Interviewer: What surface does this 80-residue minibinder cover? Its target is an N-acetyltransferase from Halobacillus.

Target sequence: MELKVQQIKPEQTYNLRHIILRPHQSFKACQYETDHDDNAFHIGAFHNDELVSVGSIYLESHPEFNKCKQYRLRAMATVEAFRNKGAGRAVVDFAEKIIKHHDGELLWCKGRTTVEEYYKKLGFKPFGEVFDYPPIGPHLIMYKKIQK

Starting binder: KIDYEKLSDEELEAIIEEFEKNHPADFEEVVKFFNKIENTVMTPEGYTDIEDQYEEFYKRNGDAFQIAMNAMHELYRRRQ

Backbone model:
């Protein structure tokens, strides 16, 4: 599977966010308030010029981590036909290059415990205790240190 | 703290109906969000956004959102 990964404009993420993440909400709900911040970066993976996977990173600190430059990963979405074929890894790997270029030290996200093994395979580690968003179920924070 | 397992179906439905009356702007979206979560096995690659959606609904609707979600969940569980 040949993928071309690059930084994209936030508007390019909206369709996949809508179809995959928020299919029952308005298209405007897929436009995050911080998407146009200078410290926000959006990544897309392409197959034959078709956008098949997206992810976004934002300069945002989690209060329980040590004081360091941190980015939050949000809005990971991969077209079903391209899932489990390395598209998500390619997006995360590219995000890490961006973070490293900007002297970022840590990438973190929140996720359901059911996705823990996926993110561990991408090099993330769990942080803190499992917490709940009733009735959705248990969640955790996952993080990855960015090597200089 | 509400013990949803001890409530009747009618009491659970009344909770959901009260949410609809008091939070009409979000009601349909909340029901759709609930159904997405309960009826979809989400793949790992697509799901770093559910927490944000939950937090957005909670910010707009307060405890009433969580109470309605729990009532819907208990009814769903009984009907499996």
């Amino acid at each position: 599977m040949e993928l071309k990964v690059q930084q994209i404009k936030p508007e390019q993420t909206y369709n996949l966010r809508h179809i995959i993440l928020r299919p029952h909400q308005s298209f405007k709900a897929c436009q995050y308030e911080t998407d146009h911040d200078d410290n926000a970066f959006h990544i897309g993976a392409f197959h034959n010029d078709e956008l098949v996977s997206v992810g976004s990173i934002y300069l945002e600190s989690h209060p329980e981590f040590n004081k360091c430059k941190q980015y939050r990963l949000r809005a990971m979405a991969t077209v079903e036909a391209f899932r489990n074929k390395g598209a998500g890894r390619a997006v995360v790997d590219f995000a890490e290059k961006i973070i490293k270029h900007h002297d970022g030290e840590l990438l973190w996200c929140k996720g359901r415990t059911t996705v823990e093994e996926y993110y561990k395979k991408l090099g993330f580690k769990p942080f803190g205790e499992v917490f709940d968003y009733p009735p959705i179920g248990p969640h955790l924070i996952m993080y990855k240190k960015i090597q200089k | 703290k509400i013990d949803y397992e001890k409530l009747s179906d009618e009491e659970l439905e009344a909770i959901i109906e009260e949410f609809e009356k008091n939070h009409p702007a979000d009601f349909e979206e909340v029901v759709k969000f609930f159904n997405k979560i309960e009826n979809t096995v989400m793949t790992p690659e697509g799901y770093t956004d559910i927490e944000d959606q939950y937090e957005e609904f909670y910010k707009r609707n307060g405890d009433a959102f969580q109470i309605a979600m729990n009532a819907m969940h208990e009814l769903y569980r009984r009907r499996q």

Designer: It covers loops, strands and helices that combine basic residues, including R22, R72, R74 and K110, with nonpolar patches around V115 and Y133 to I136. The binder's third helix makes most of the contacts, helped by helices 2 and 4. Every structure and outcome here is a computational prediction, not a measurement. Each mutant is compared with the reference, the best design so far.

Interviewer: What does G46→Q do in helix 3?

Designer: It ranks far better and becomes the reference. Glycine only grazes target L21, M76 and A77, whereas glutamine hydrogen-bonds to the backbone of target I20 and rests against L21. That anchor plausibly helps, although the pose also shifts, so the gain may not be purely local.

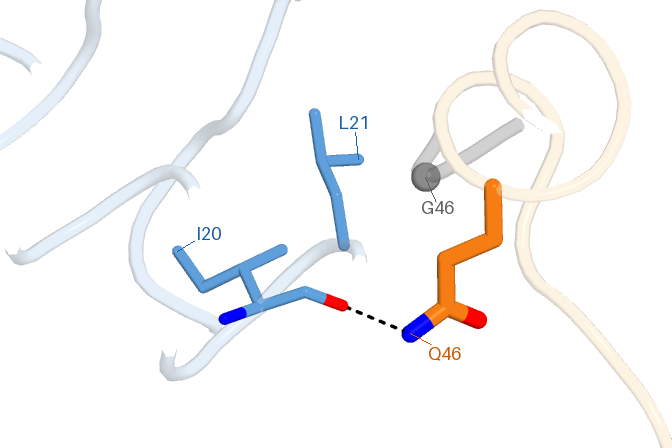
G46→Q near target I20 and L21, with the old binder laid onto the new pose, the old side chain gray, the new one orange and target residues blue. In every panel, a dashed line is a polar contact in that particular model; the description keeps to bonds found in a majority of the models.

Interviewer: And K32→L, in helix 2?

Designer: Predicted binding is essentially unchanged, so lysine stays. Either side chain lies against target Q25, suggesting that the charge adds little.

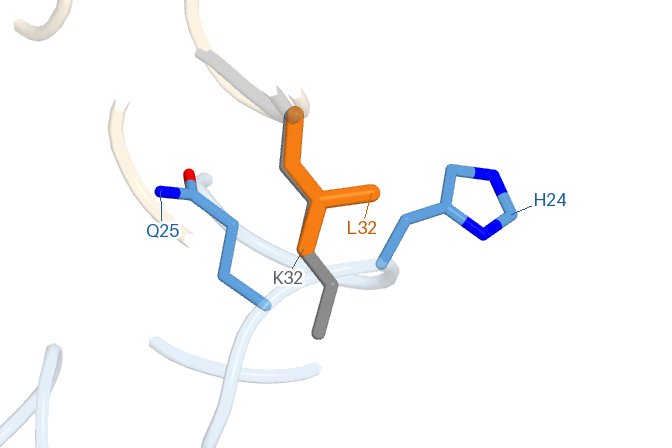
K32→L beside target H24 and Q25.

Interviewer: What about K36→F, a turn further along?

Designer: This mutation is predicted to improve binding and is carried forward. Lysine hydrogen-bonds to the backbone of target L21 but puts a positive charge near R22. Phenylalanine gives up that bond and packs against target P23 and H24. The new packing and relief from repulsion probably outweigh the loss.

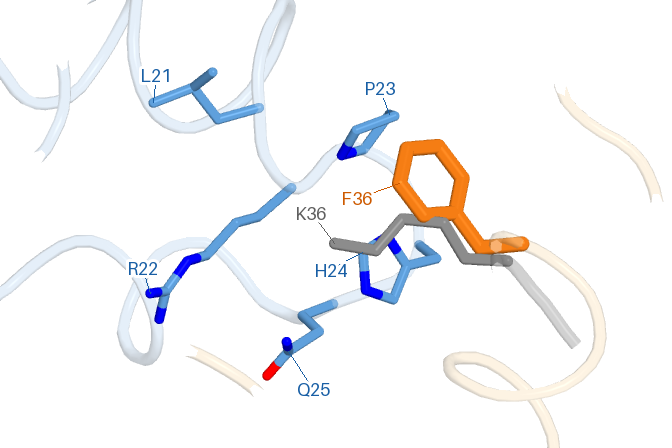
K36→F with target residues L21 through Q25.

Interviewer: How does E45→D fare in helix 3?

Designer: It ranks about the same, and glutamate remains. The shorter aspartate keeps the contacts with target M76 and A77 and the hydrogen bond to the T78 backbone. It loses the bond to the T78 side chain, which appears dispensable.

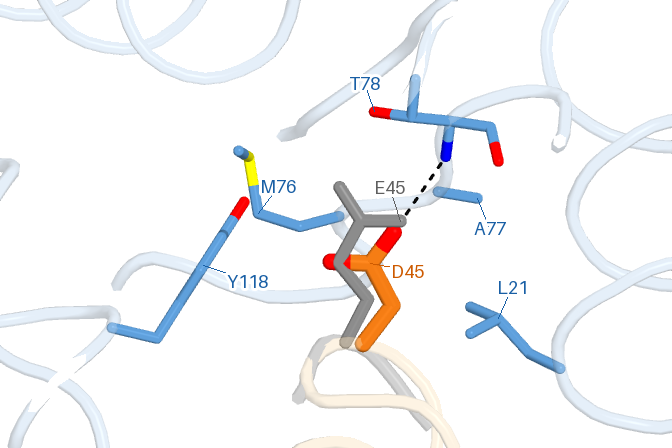
E45→D near target M76, A77 and T78.

Interviewer: Suppose E45→V comes with Y54→M, in the same helix?

Designer: Predicted binding is greatly reduced, and neither is kept. Valine touches target M76 and Y118, but its side chain cannot reproduce glutamate's hydrogen bonds to T78. Methionine meets target Y133 and I136, as tyrosine does, though without an aromatic ring. Either mutation, or both, could be responsible.

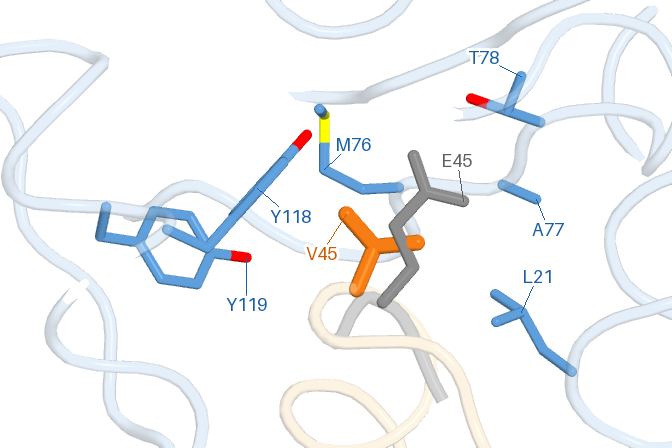
E45→V among target M76, T78 and Y118.

Interviewer: What happens with Q53→F, also in helix 3?

Designer: The mutant ranks far worse and is dropped. Glutamine lies against target R22 and hydrogen-bonds to H24 and Q25. Phenylalanine contacts R22 and Q25 without those bonds, and binder F33 loses touch with target H24. A bulky, rigid ring may fit poorly against this polar loop.

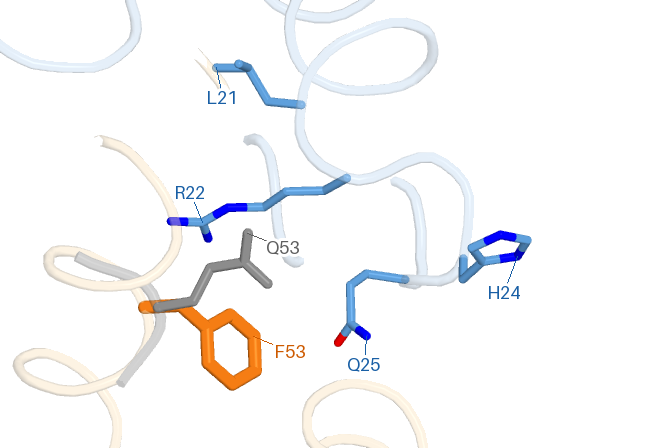
Q53→F beside target R22, H24 and Q25.

Interviewer: And H73→F, over in helix 4?

Designer: It makes no appreciable difference to predicted binding, so histidine stays. Both rings sit against target P134 and P135, which seem to accept either flat surface.

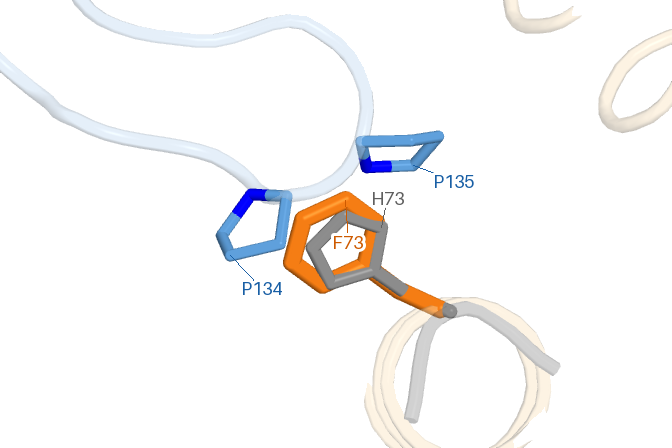
H73→F with target P134 and P135.

Interviewer: How about pairing E45→K with Y54→Q?

Designer: Together they are predicted to impair binding severely, and the reference stands. The mutant cannot be placed reliably on the target, so its contacts are unknown. Lysine reverses the charge of a side chain that bonds to target T78, while glutamine removes the ring lying against target Y133 and I136. Their effects cannot be separated.

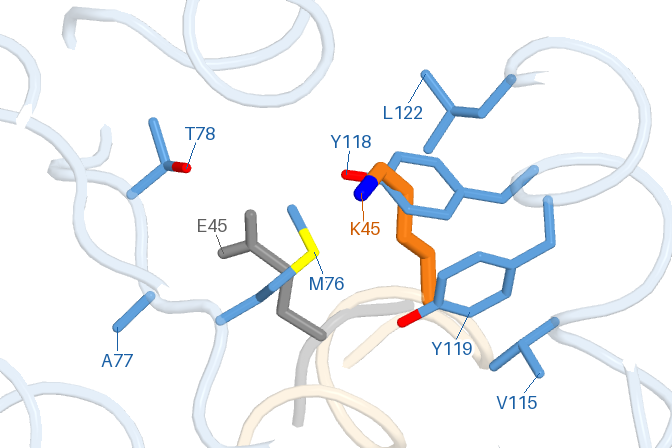
E45→K laid onto the reference pose, near target M76, A77, T78 and Y118.

Interviewer: What comes of D49→E, in the middle of helix 3?

Designer: It ranks far worse, so aspartate is retained. Both acids touch target L21 and form a salt bridge with R22, and glutamate even adds a hydrogen bond to target Y32. These contacts do not explain the drop, though the extra length may be hard to accommodate.

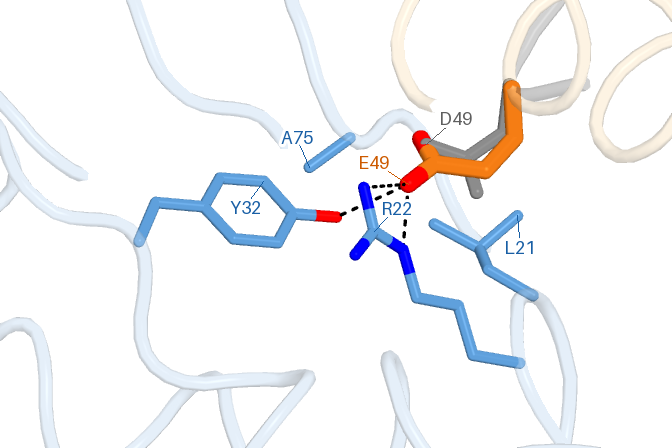
D49→E near target L21, R22 and Y32.

Interviewer: Back in helix 2, what does F36→L do?

Designer: Predicted binding is reduced, and phenylalanine stays. Leucine keeps the contact with target H24 but loses P23, and binder F33 also parts from H24. Since leucine is uncharged too, the ring's broader packing seems to offer something beyond removing lysine's charge.

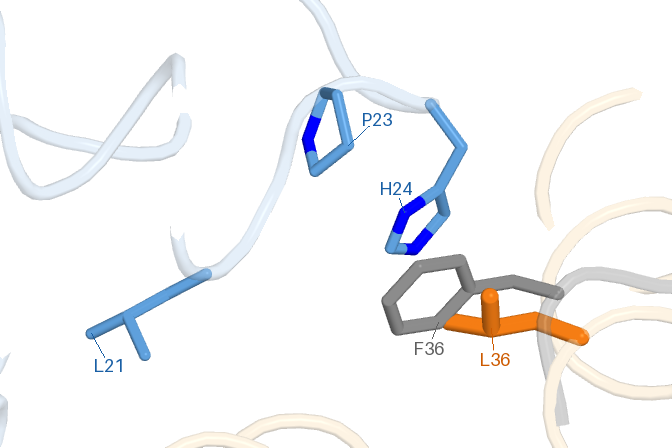
F36→L beside target L21, P23 and H24.

Interviewer: And E29→S in helix 2, combined with E51→T in helix 3?

Designer: The pair ranks better, and both enter the reference. Binder E29 hardly reaches target Q25 and S26, whereas serine makes hydrogen bonds to Q25, including through its backbone. Threonine preserves glutamate's packing against target K110 and H139 and the hydrogen bond to H139, while adding contact with Y133. Nearby, binder Y54 and E55 gain hydrogen bonds to the target's P134 backbone and Y133, respectively. Neither mutation can be credited alone.

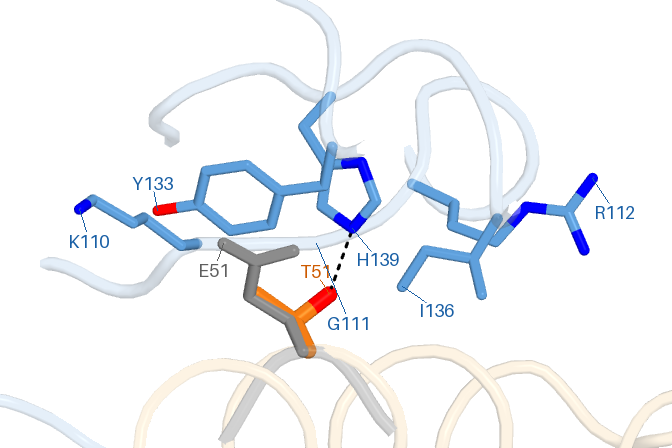
E51→T among target K110, Y133 and H139.

Interviewer: What is the effect of T48→S in helix 3?

Designer: Predicted binding is about the same, and threonine remains. Both residues touch target Y119 and hydrogen-bond to it, so the shared hydroxyl appears sufficient without threonine's methyl group.

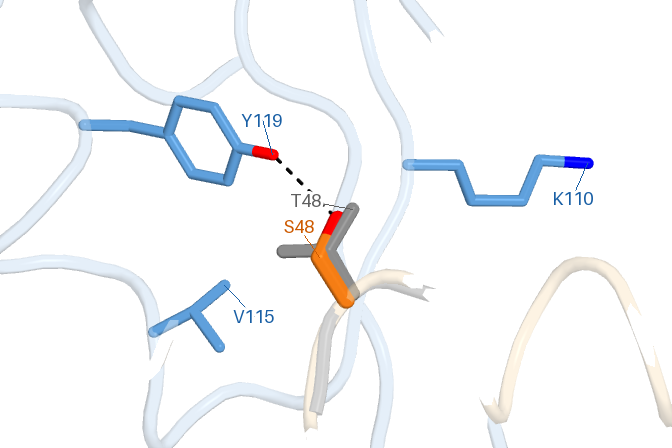
T48→S near target K110, V115 and Y119.

Interviewer: How does Q53→M compare with the reference?

Designer: It ranks roughly level and is not adopted. Methionine loses the hydrogen bond to target H24 but still lies along R22 and also touches Q25. That bond therefore looks optional, and phenylalanine's trouble here more likely comes from shape, since glutamine and methionine are both slender and flexible.

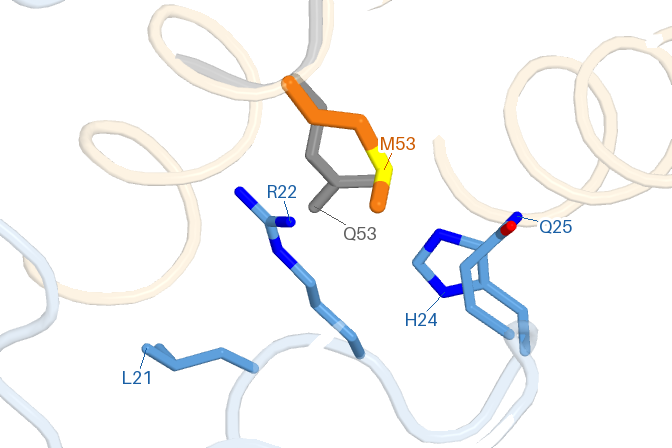
Q53→M with target R22, H24 and Q25.

Interviewer: And T51→S?

Designer: Predicted binding is effectively unchanged, so threonine stays. Serine keeps the hydrogen bond to target H139 but gives up packing against K110, Y133 and H139. New contacts may compensate, as binder Y47 reaches target T114 and binder I50 meets target R112 and I136.

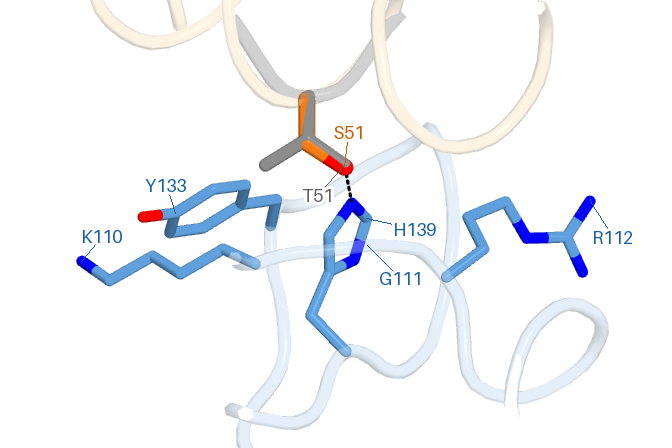
T51→S beside target K110, Y133 and H139.

Interviewer: What about P44→R, at the start of helix 3?

Designer: That mutant ranks far worse and is set aside. Proline nestles against target V115 and Y118, while the arginine mutant has no dependable modelled arrangement. A long, charged side chain probably suits this patch poorly, and proline may also help define the start of the helix.

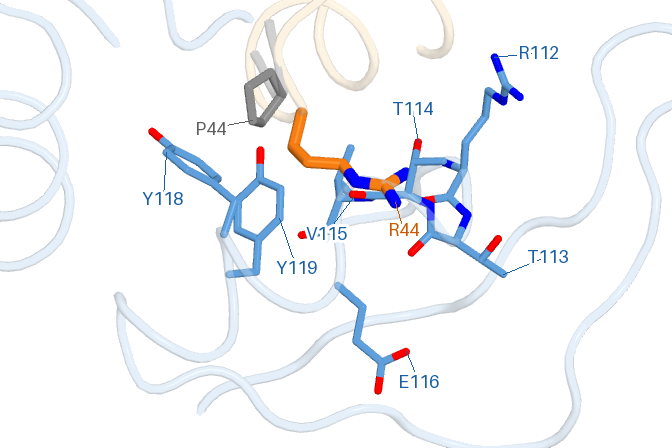
P44→R laid onto the reference pose, near target R112, V115 and Y118.

Interviewer: What does D49→L do?

Designer: It is predicted to impair binding greatly, and aspartate stays. The mutant's position on the target is uncertain, but leucine cannot supply aspartate's salt bridge to target R22, even if it could still touch L21. Taken with the glutamate result, this suggests that both charge and length matter.

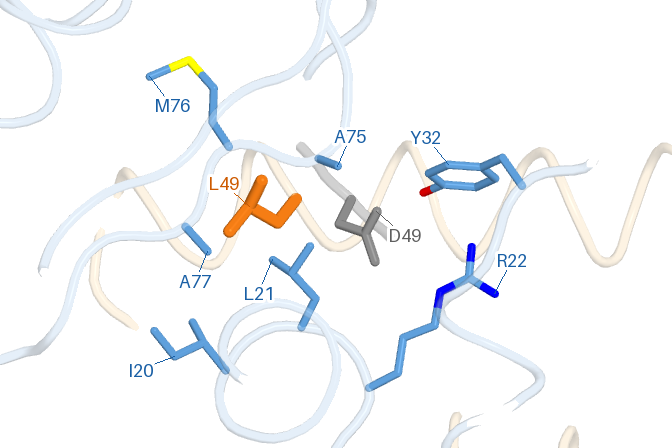
D49→L among target L21, R22 and Y32.

Interviewer: And P44→K?

Designer: Predicted binding is sharply reduced, so proline is kept. No trustworthy pose emerges to show what replaces its packing against target V115 and Y118. As with arginine, I infer that a long, positive side chain is a poor substitute for the compact ring.

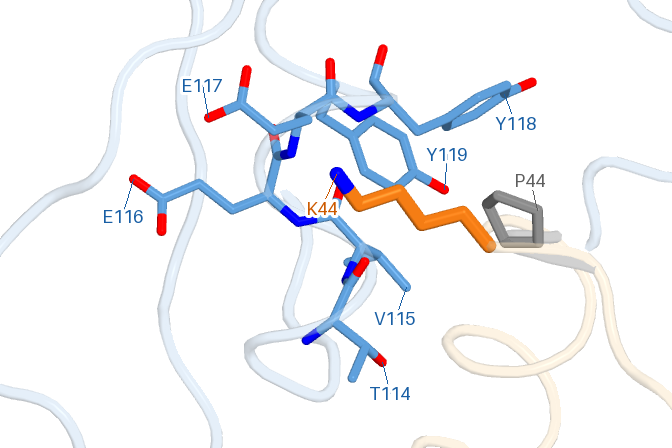
P44→K laid onto the reference pose, near target V115 and Y118.

Interviewer: Which design is best overall?

Designer: The one carrying G46→Q, K36→F, E29→S and E51→T. It ranks far better than the start, and its interface is predicted with confidence.

Final binder: KIDYEKLSDEELEAIIEEFEKNHPADFESVVKFFNFIENTVMTPEQYTDITDQYEEFYKRNGDAFQIAMNAMHELYRRRQ

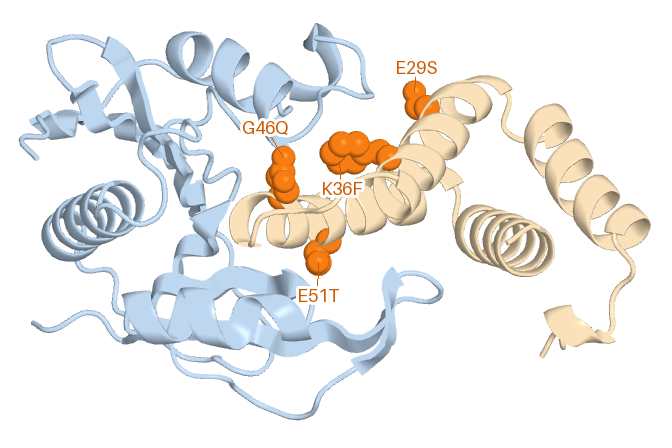
The whole final complex, with the target pale blue, the binder pale orange and the side chains that differ from the start as orange spheres.

Interviewer: So what does this target want from a binder?

Designer: The predictions favor a helix 3 with proline at 44 against target V115 and Y118, glutamine at 46 reaching the target I20 backbone, and aspartate at 49 paired with target R22. They accept either acid at 45, a small hydroxyl residue at 48 and 51, and a flexible glutamine or methionine at 53. Binder Y54 covers target Y133, P134 and I136. Binder D52, E55 and E56 form salt bridges with the basic surface, though no mutant tests them.

On the flanks, the predictions favor phenylalanine at 36 against target P23 and H24, and serine at 29 in combination with threonine at 51. Positions 32 and 73 tolerate the substitutions tried. They disfavor long, positive side chains at 44, a longer or nonpolar residue at 49, a bulky ring at 53, and losing the acid at 45 together with the tyrosine at 54.